# Reshaping a nanobody against a bacterial ABM domain protein

The starting design is a 121-residue nanobody that sits across the helices, a loop and a strand of a bacterial ABM domain-containing protein. All structures and binding outcomes described here are computed rather than measured.

Target sequence: MSVRVTLNCQVKPDQFQTLLPFLEDNLPNVRGFKGNMQVKVLFDEKNNEMFLDEEWLTLESHQAYLNFIEQNGILEELGSFLLAPPTIKYFDKVEI

Starting design: QVQLVESGGRLVQTGGSLRLSCAASGDTDSIYLVGWFRQAPGKEREFVAAITWSGGTTYYADSVAGRFTISRDNAKNTVALQMNSLKPEDTAIYYCAADPFLSSGDEYRYWGQGTQVTVSS

Predicted structure:
């Protein structure tokens, strides 16, 4: 069963427009990574919060992706736009 | 299981400097992120700074950016917080926290006991 992954990111003041090109360059890489099923990017301008809503085949596939972007420097670059580390949560779907 | 022990909190004058240390022991291979939080009397706990266990990425709250530096010593399994240009509003109990990333929500999995920093005017 797939897993829903959410990332809450507190973006630095006035940095979202600078963050957008970074996201556009990197979303194809996440969408092409083994186990990714979906990535949606949402932004709350009032609270300067970006929300990444993702679906992955397994928790382990998302962890592998996190390791990959840590090792190649993408995670560090993402962090440069943020006031704090992303808050990451994993959810199982409820069949109702 | 991970144990975290803070040290270095004390009374300092405004404008002074202080170095906090956090020693990690136990299953440290499970740690992804280590951070410092603080709580002043009558206030909610707030984020101060964090570093990935690899040492590659650092984060700072706006209120401390440029004054505080977080660093990691891989050989000693310790994380340090160098605090410069201290202000009375930096007075708080400082907590070291660590998280394996997989169990992250809005709360880190492991916490130290806290160390008191008091900045006199």
């Amino acid at each position: 069963m797939s897993v829903r992954v959410t990332l809450n990111c507190q973006v630095k003041p006035d940095q979202f427009q600078t963050l957008l090109p970074f996201l556009e360059d990197n979303l194809p890489n996440v969408r092409g990574f083994k186990g990714n099923m979906q990535v949606k990017v949402l932004f709350d301008e009032k609270n300067n919060e970006m929300f990444l809503d993702e679906e992955w085949l397994t928790l382990e596939s998302h962890q592998a992706y996190l390791n990959f972007i840590e090792q190649n420097g993408i995670l560090e670059e993402l962090g440069s736009f943020l006031l704090a580390p992303p808050t990451i949560k994993y959810f199982d779907k409820v069949e109702i | 299981q991970v144990q975290l022990v803070e040290s270095g909190g004390r009374l300092v004058q405004t404008g002074g400097s202080l170095r906090l240390s956090c020693a990690a022991s136990g299953d440290t291979d499970s740690i992804y992120l280590v951070g410092w939080f603080r709580q002043a009397p009558g206030k909610e706990r707030e984020f101060v700074a964090a570093i990935t266990w690899s040492g590659g990425t650092t984060y700072y709250a706006d209120s401390v950016a440029g004054r505080f530096t977080i660093s990691r010593d891989n050989a000693k399994n310790t994380v340090a917080l160098q605090m410069n240009s201290l202000k009375p509003e930096d007075t708080a109990i400082y907590y070291c926290a660590a998280d394996p990333f997989l169990s992250s929500g809005d709360e880190y999995r492991y916490w130290g006991q806290g160390t008191q920093v008091t900045v006199s005017s």

Numbering is sequential along each chain and follows no antibody scheme. The binder's L33, F47, A50 and Y59 gather around P85 in the target's loop. In CDR2, S54 hydrogen-bonds to target E70, and T57 rests against target E76. In CDR3, F101 meets target L66, while L102 lies against target L59 and Q63. This design is the first incumbent, the best design so far, from which each candidate is made.

## L33W

Compared with the incumbent, L33W in CDR1 produces looser predicted binding. Leucine rests on target P85, whereas the candidate cannot be placed reliably. The much larger indole may crowd the other binder residues around that proline.

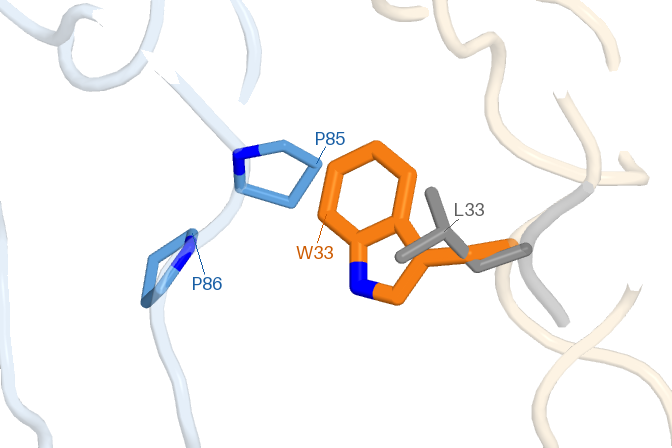
L33W beside target P85 and P86, with the old side chain gray, the new one orange and target residues blue. These views use one predicted model apiece and draw its polar contacts as dashes; the description keeps to bonds found in a majority of the models.

## Y32L, Y59S and G105I

According to the model, Y32L, Y59S and G105I together likely diminish binding. The binder's Y59 covers target G79, A84, P85 and P86, while its Y32 and G105 only graze the surface. Losing the ring at 59 is a plausible cause, but no dependable pose emerges and the changes cannot be separated.

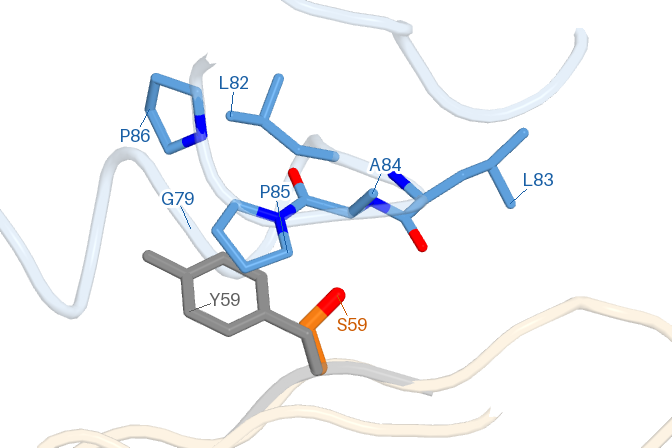
Y59S laid onto the earlier pose, near target G79 and L82 through P86.

## Y59I, G105S and Y108L

Following Y59I, G105S and Y108L, the target is expected to be bound less well than by the incumbent. The binder's G105 and Y108 are marginal contacts, so suspicion again falls on position 59. Branched isoleucine may replace a flat ring poorly, although the candidate's placement is too uncertain to tell.

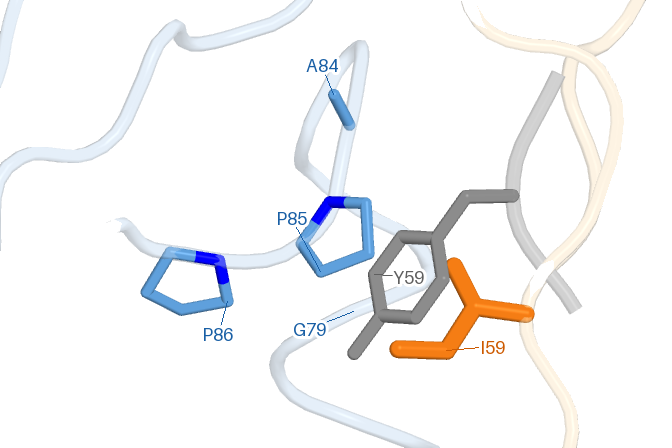
Y59I with target G79, A84, P85 and P86.

## L33F and L102W

Swapped into the incumbent, L33F and L102W impair modelled binding. Bulkier rings replace the leucine on target P85 and the leucine beside target L59 and Q63. Either could be hard to accommodate, and the new contacts are unresolved.

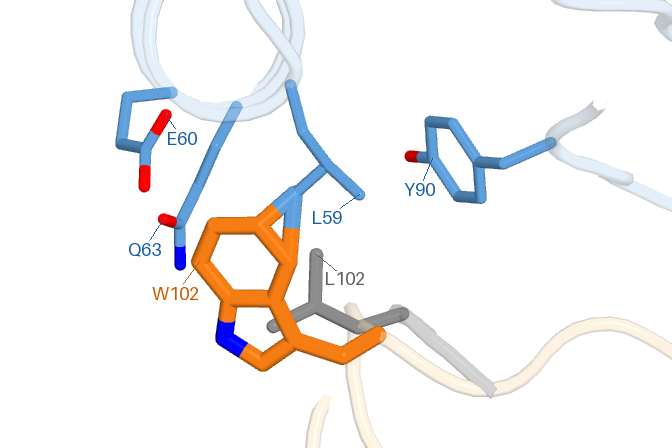
L102W with target L59, E60, Q63 and Y90.

## T58R and S103P

The calculations indicate that T58R and S103P favor complex formation. Neither original residue touches the target consistently, nor does the new arginine. The proline brushes target P86, T87 and I88. Because proline restricts the backbone, it may hold CDR3 in a shape suited to that strand, though this candidate does not isolate its effect. Both changes are carried forward.

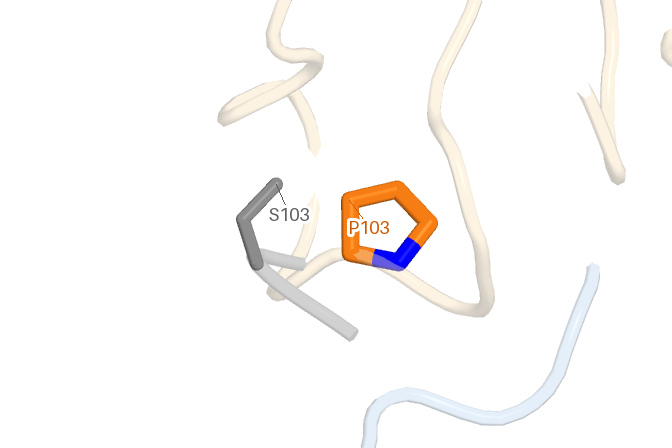
S103P, with the old binder laid onto the new pose.

## L33A, T57S and P103S

Predicted binding by the L33A, T57S and P103S candidate trails far behind the incumbent's. The first two changes trim side chains that meet target P85 and E76, respectively, and the third removes the new proline. No clear pose results; reduced packing and a looser CDR3 could both contribute.

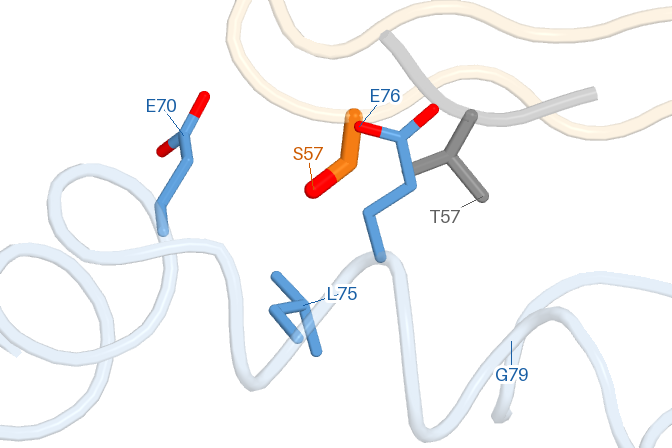
T57S with target E70, L75, E76 and G79.

## T57S, Y59N and P103G

Against the incumbent, T57S, Y59N and P103G produce much looser computed binding. Serine shortens the residue on target E76, asparagine replaces the ring spread over the target's loop, and glycine frees the backbone. With no trustworthy placement, these remain possible causes only.

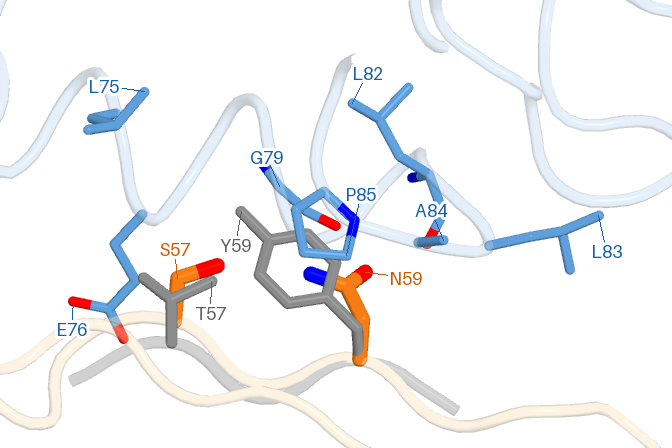
Y59N and T57S near target E76, G79, A84 and P85.

## F101W

The model suggests that F101W likely diminishes binding. In the incumbent, phenylalanine lies against target L66 and I88, a good nonpolar match. The candidate has no settled pose, so the larger ring may fit poorly in these surroundings.

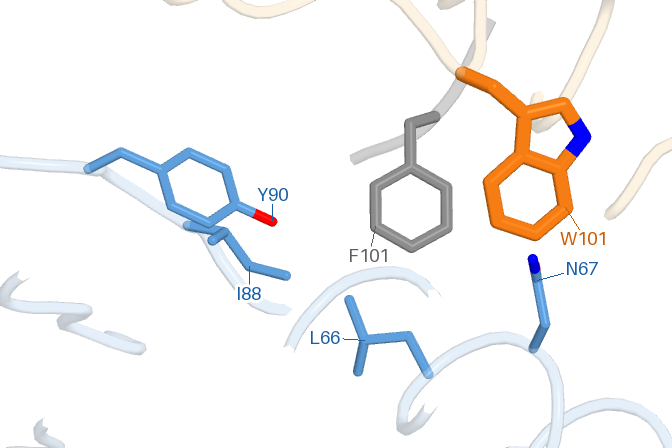
F101W laid onto the earlier pose, beside target L66, N67, I88 and Y90.

## S104R

After S104R, the target is predicted to be bound better than by the incumbent. Serine only skims target T87, I88 and K89, whereas arginine reaches target Y90. Its long chain and flat, charged tip suit an aromatic partner, which may explain the gain. The binder's Y59 loses contact with target P86, but the candidate becomes the incumbent.

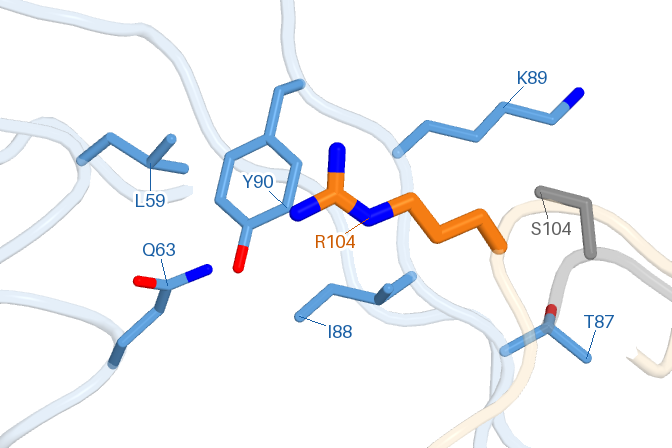
S104R with target L59, Q63 and T87 through Y90.

## P103S

Introduced into the incumbent, P103S severely impairs predicted binding. The binder's P103 now shares a backbone hydrogen bond with target I88, and with serine the complex is no longer well defined. This lone reversal shows that the proline matters here. Serine could make the same backbone bond, so proline probably contributes by fixing the loop's shape.

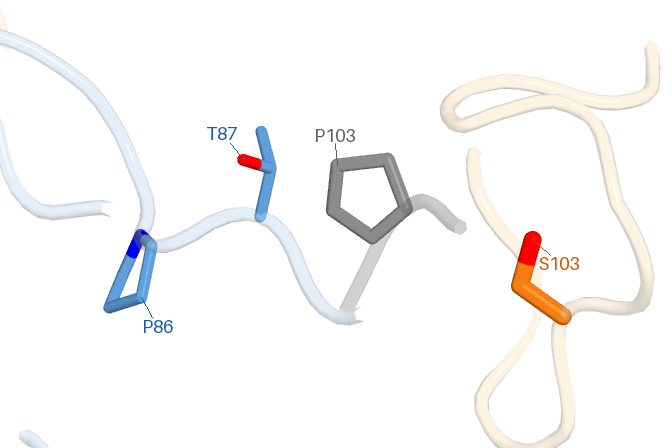
P103S laid onto the earlier pose, near target P86 and T87.

## D106G

By calculation, D106G favors formation of the complex. Aspartate has no lasting target contact, and glycine only brushes target T87, so the contacts do not explain the gain. Glycine may ease a turn in CDR3, or losing the charge may help. The change is kept.

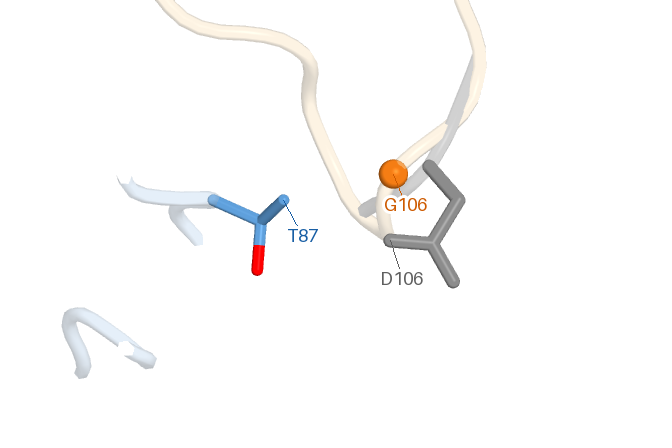
D106G beside target T87.

## L33M, T57Y and L102V

Modelled binding with L33M, T57Y and L102V falls far short of the incumbent's. Beforehand, L33 meets target P85, T57 meets target G79, and L102 meets target P86 and I88. Afterward the binder's position is uncertain. Tyrosine may crowd the helix, valine may fall short of the strand, or methionine may pack less neatly.

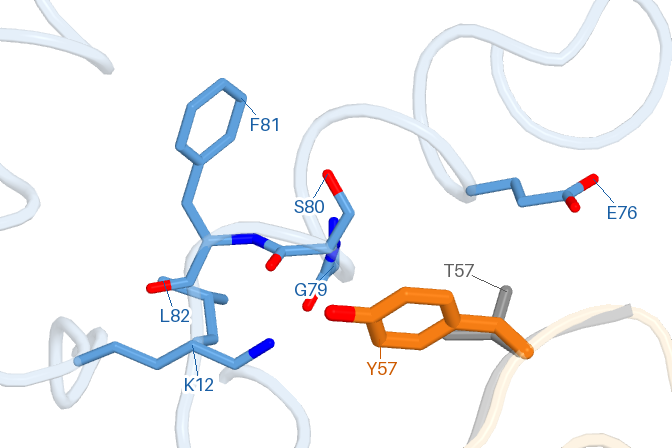
T57Y laid onto the earlier pose, near target E76 and G79 through L82.

## L33N and Y59F

Relative to the incumbent, L33N and Y59F produce far looser predicted binding. Polar N33 scarcely reaches target P85. F59 keeps target G79 and P85 and adds P86, but gives up L82, L83 and A84. The binder shifts, gaining a hydrogen bond from T52 to target E70 while F101 leaves target L75 and L102 leaves target P86. Poorer cover of the prolines may outweigh the gains.

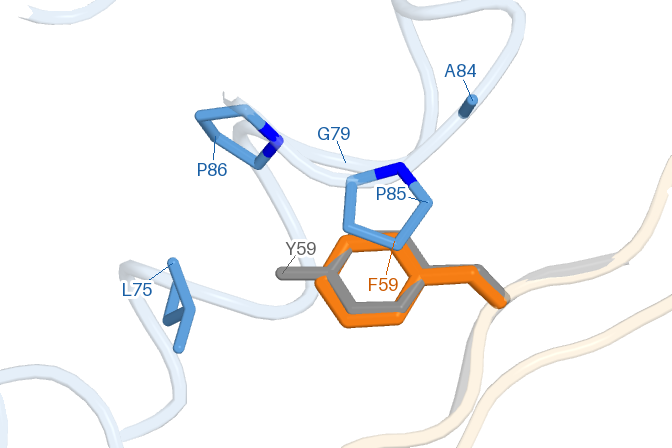
Y59F with target L75, G79, A84, P85 and P86, the old binder laid onto the new pose.

## Y59F and F101W

From what the model says, Y59F with F101W likely diminishes binding greatly. F101 lies against target L66, E70 and L75, but W101 meets only Q63, and F59 again leaves target L82 through A84. The shifted binder gains hydrogen bonds from T52 and S54 to target E70. However, L102 leaves target P86, and P103 loses its backbone bond to target I88, suggesting that CDR3 has slipped along the strand.

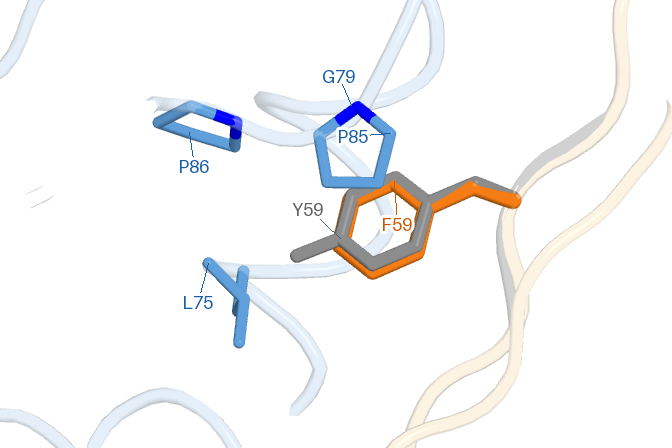
Y59F near target L75, G79, P85 and P86, the old binder laid onto the new pose.

## Y59F, F101W and L102F

Following Y59F, F101W and L102F, the target is expected to be bound better than by the incumbent. F102 keeps leucine's contacts with target P86 and I88 and adds L66 and P85. W101 lies along target Q63, L66 and N67 and hydrogen-bonds to Y90, while F59 covers target G79, A84, P85 and P86.

The binder's T52 and S54 gain hydrogen bonds to target E70. In exchange, its Y32 leaves E70, R104 leaves target Y90, and G105 loses a backbone bond to target I88.

Only L102F separates this candidate from the preceding one, so it accounts for the reversal in this background. Its ring plausibly bridges the target's helix and loop, letting the other rings settle. All three changes are carried forward.

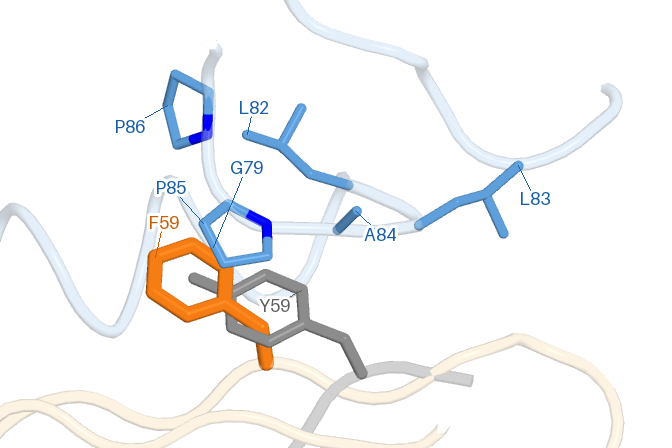
Y59F with target G79 and L82 through P86.

## Y108F

Swapped into the incumbent, Y108F leaves predicted binding about the same. Tyrosine only grazes target P85, and phenylalanine makes no consistent contact. The binder's A50 also loses touch with P85. The hydroxyl appears dispensable, and the incumbent stays, with Y108.

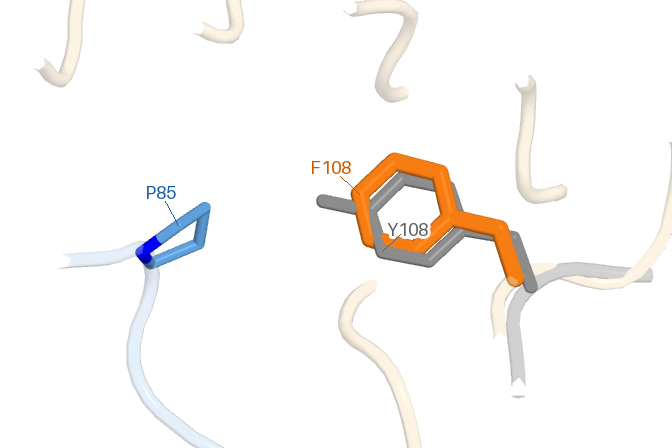
Y108F beside target P85.

## What this target wants from a binder

The best design carries T58R, Y59F, F101W, L102F, S103P, S104R and D106G. It is predicted to bind far better than the start, with a confidently modelled interface.

Final design: QVQLVESGGRLVQTGGSLRLSCAASGDTDSIYLVGWFRQAPGKEREFVAAITWSGGTRFYADSVAGRFTISRDNAKNTVALQMNSLKPEDTAIYYCAADPWFPRGGEYRYWGQGTQVTVSS

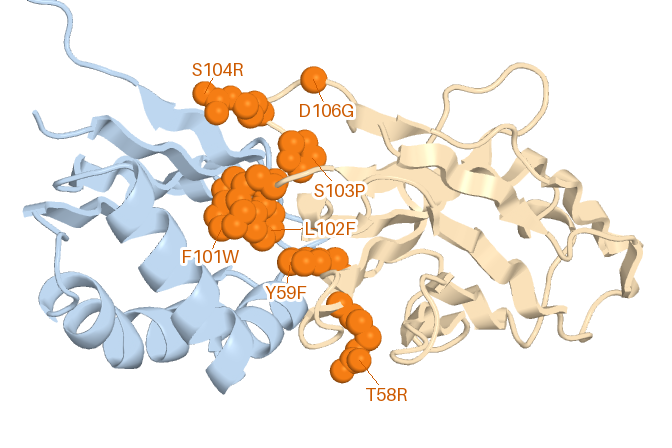
The final complex, with the target pale blue, the binder pale orange and side chains that differ from the start as orange spheres.

The predictions favor nonpolar cover for the target's loop around P85, supplied by binder L33, F47, A50 and aromatic rings at 59 and 102. Along the target's strand they favor proline at binder position 103, whose backbone bonds to target I88. Arginine at 104 and glycine at 106 each help when introduced, although neither is a firm contact in the final complex.

The target's acidic helical surface takes polar partners: binder T52, S54, G56 and T57 hydrogen-bond to E70. Binder R58 forms a salt bridge with target E76, though its contribution is never tested alone.

The predictions disfavor every candidate that removes P103, replaces L33 or T57, or puts a nonaromatic residue at 59, although most of these carry several changes. Tryptophan at 101 is favored only alongside F59 and F102, so neighboring large side chains are best judged together.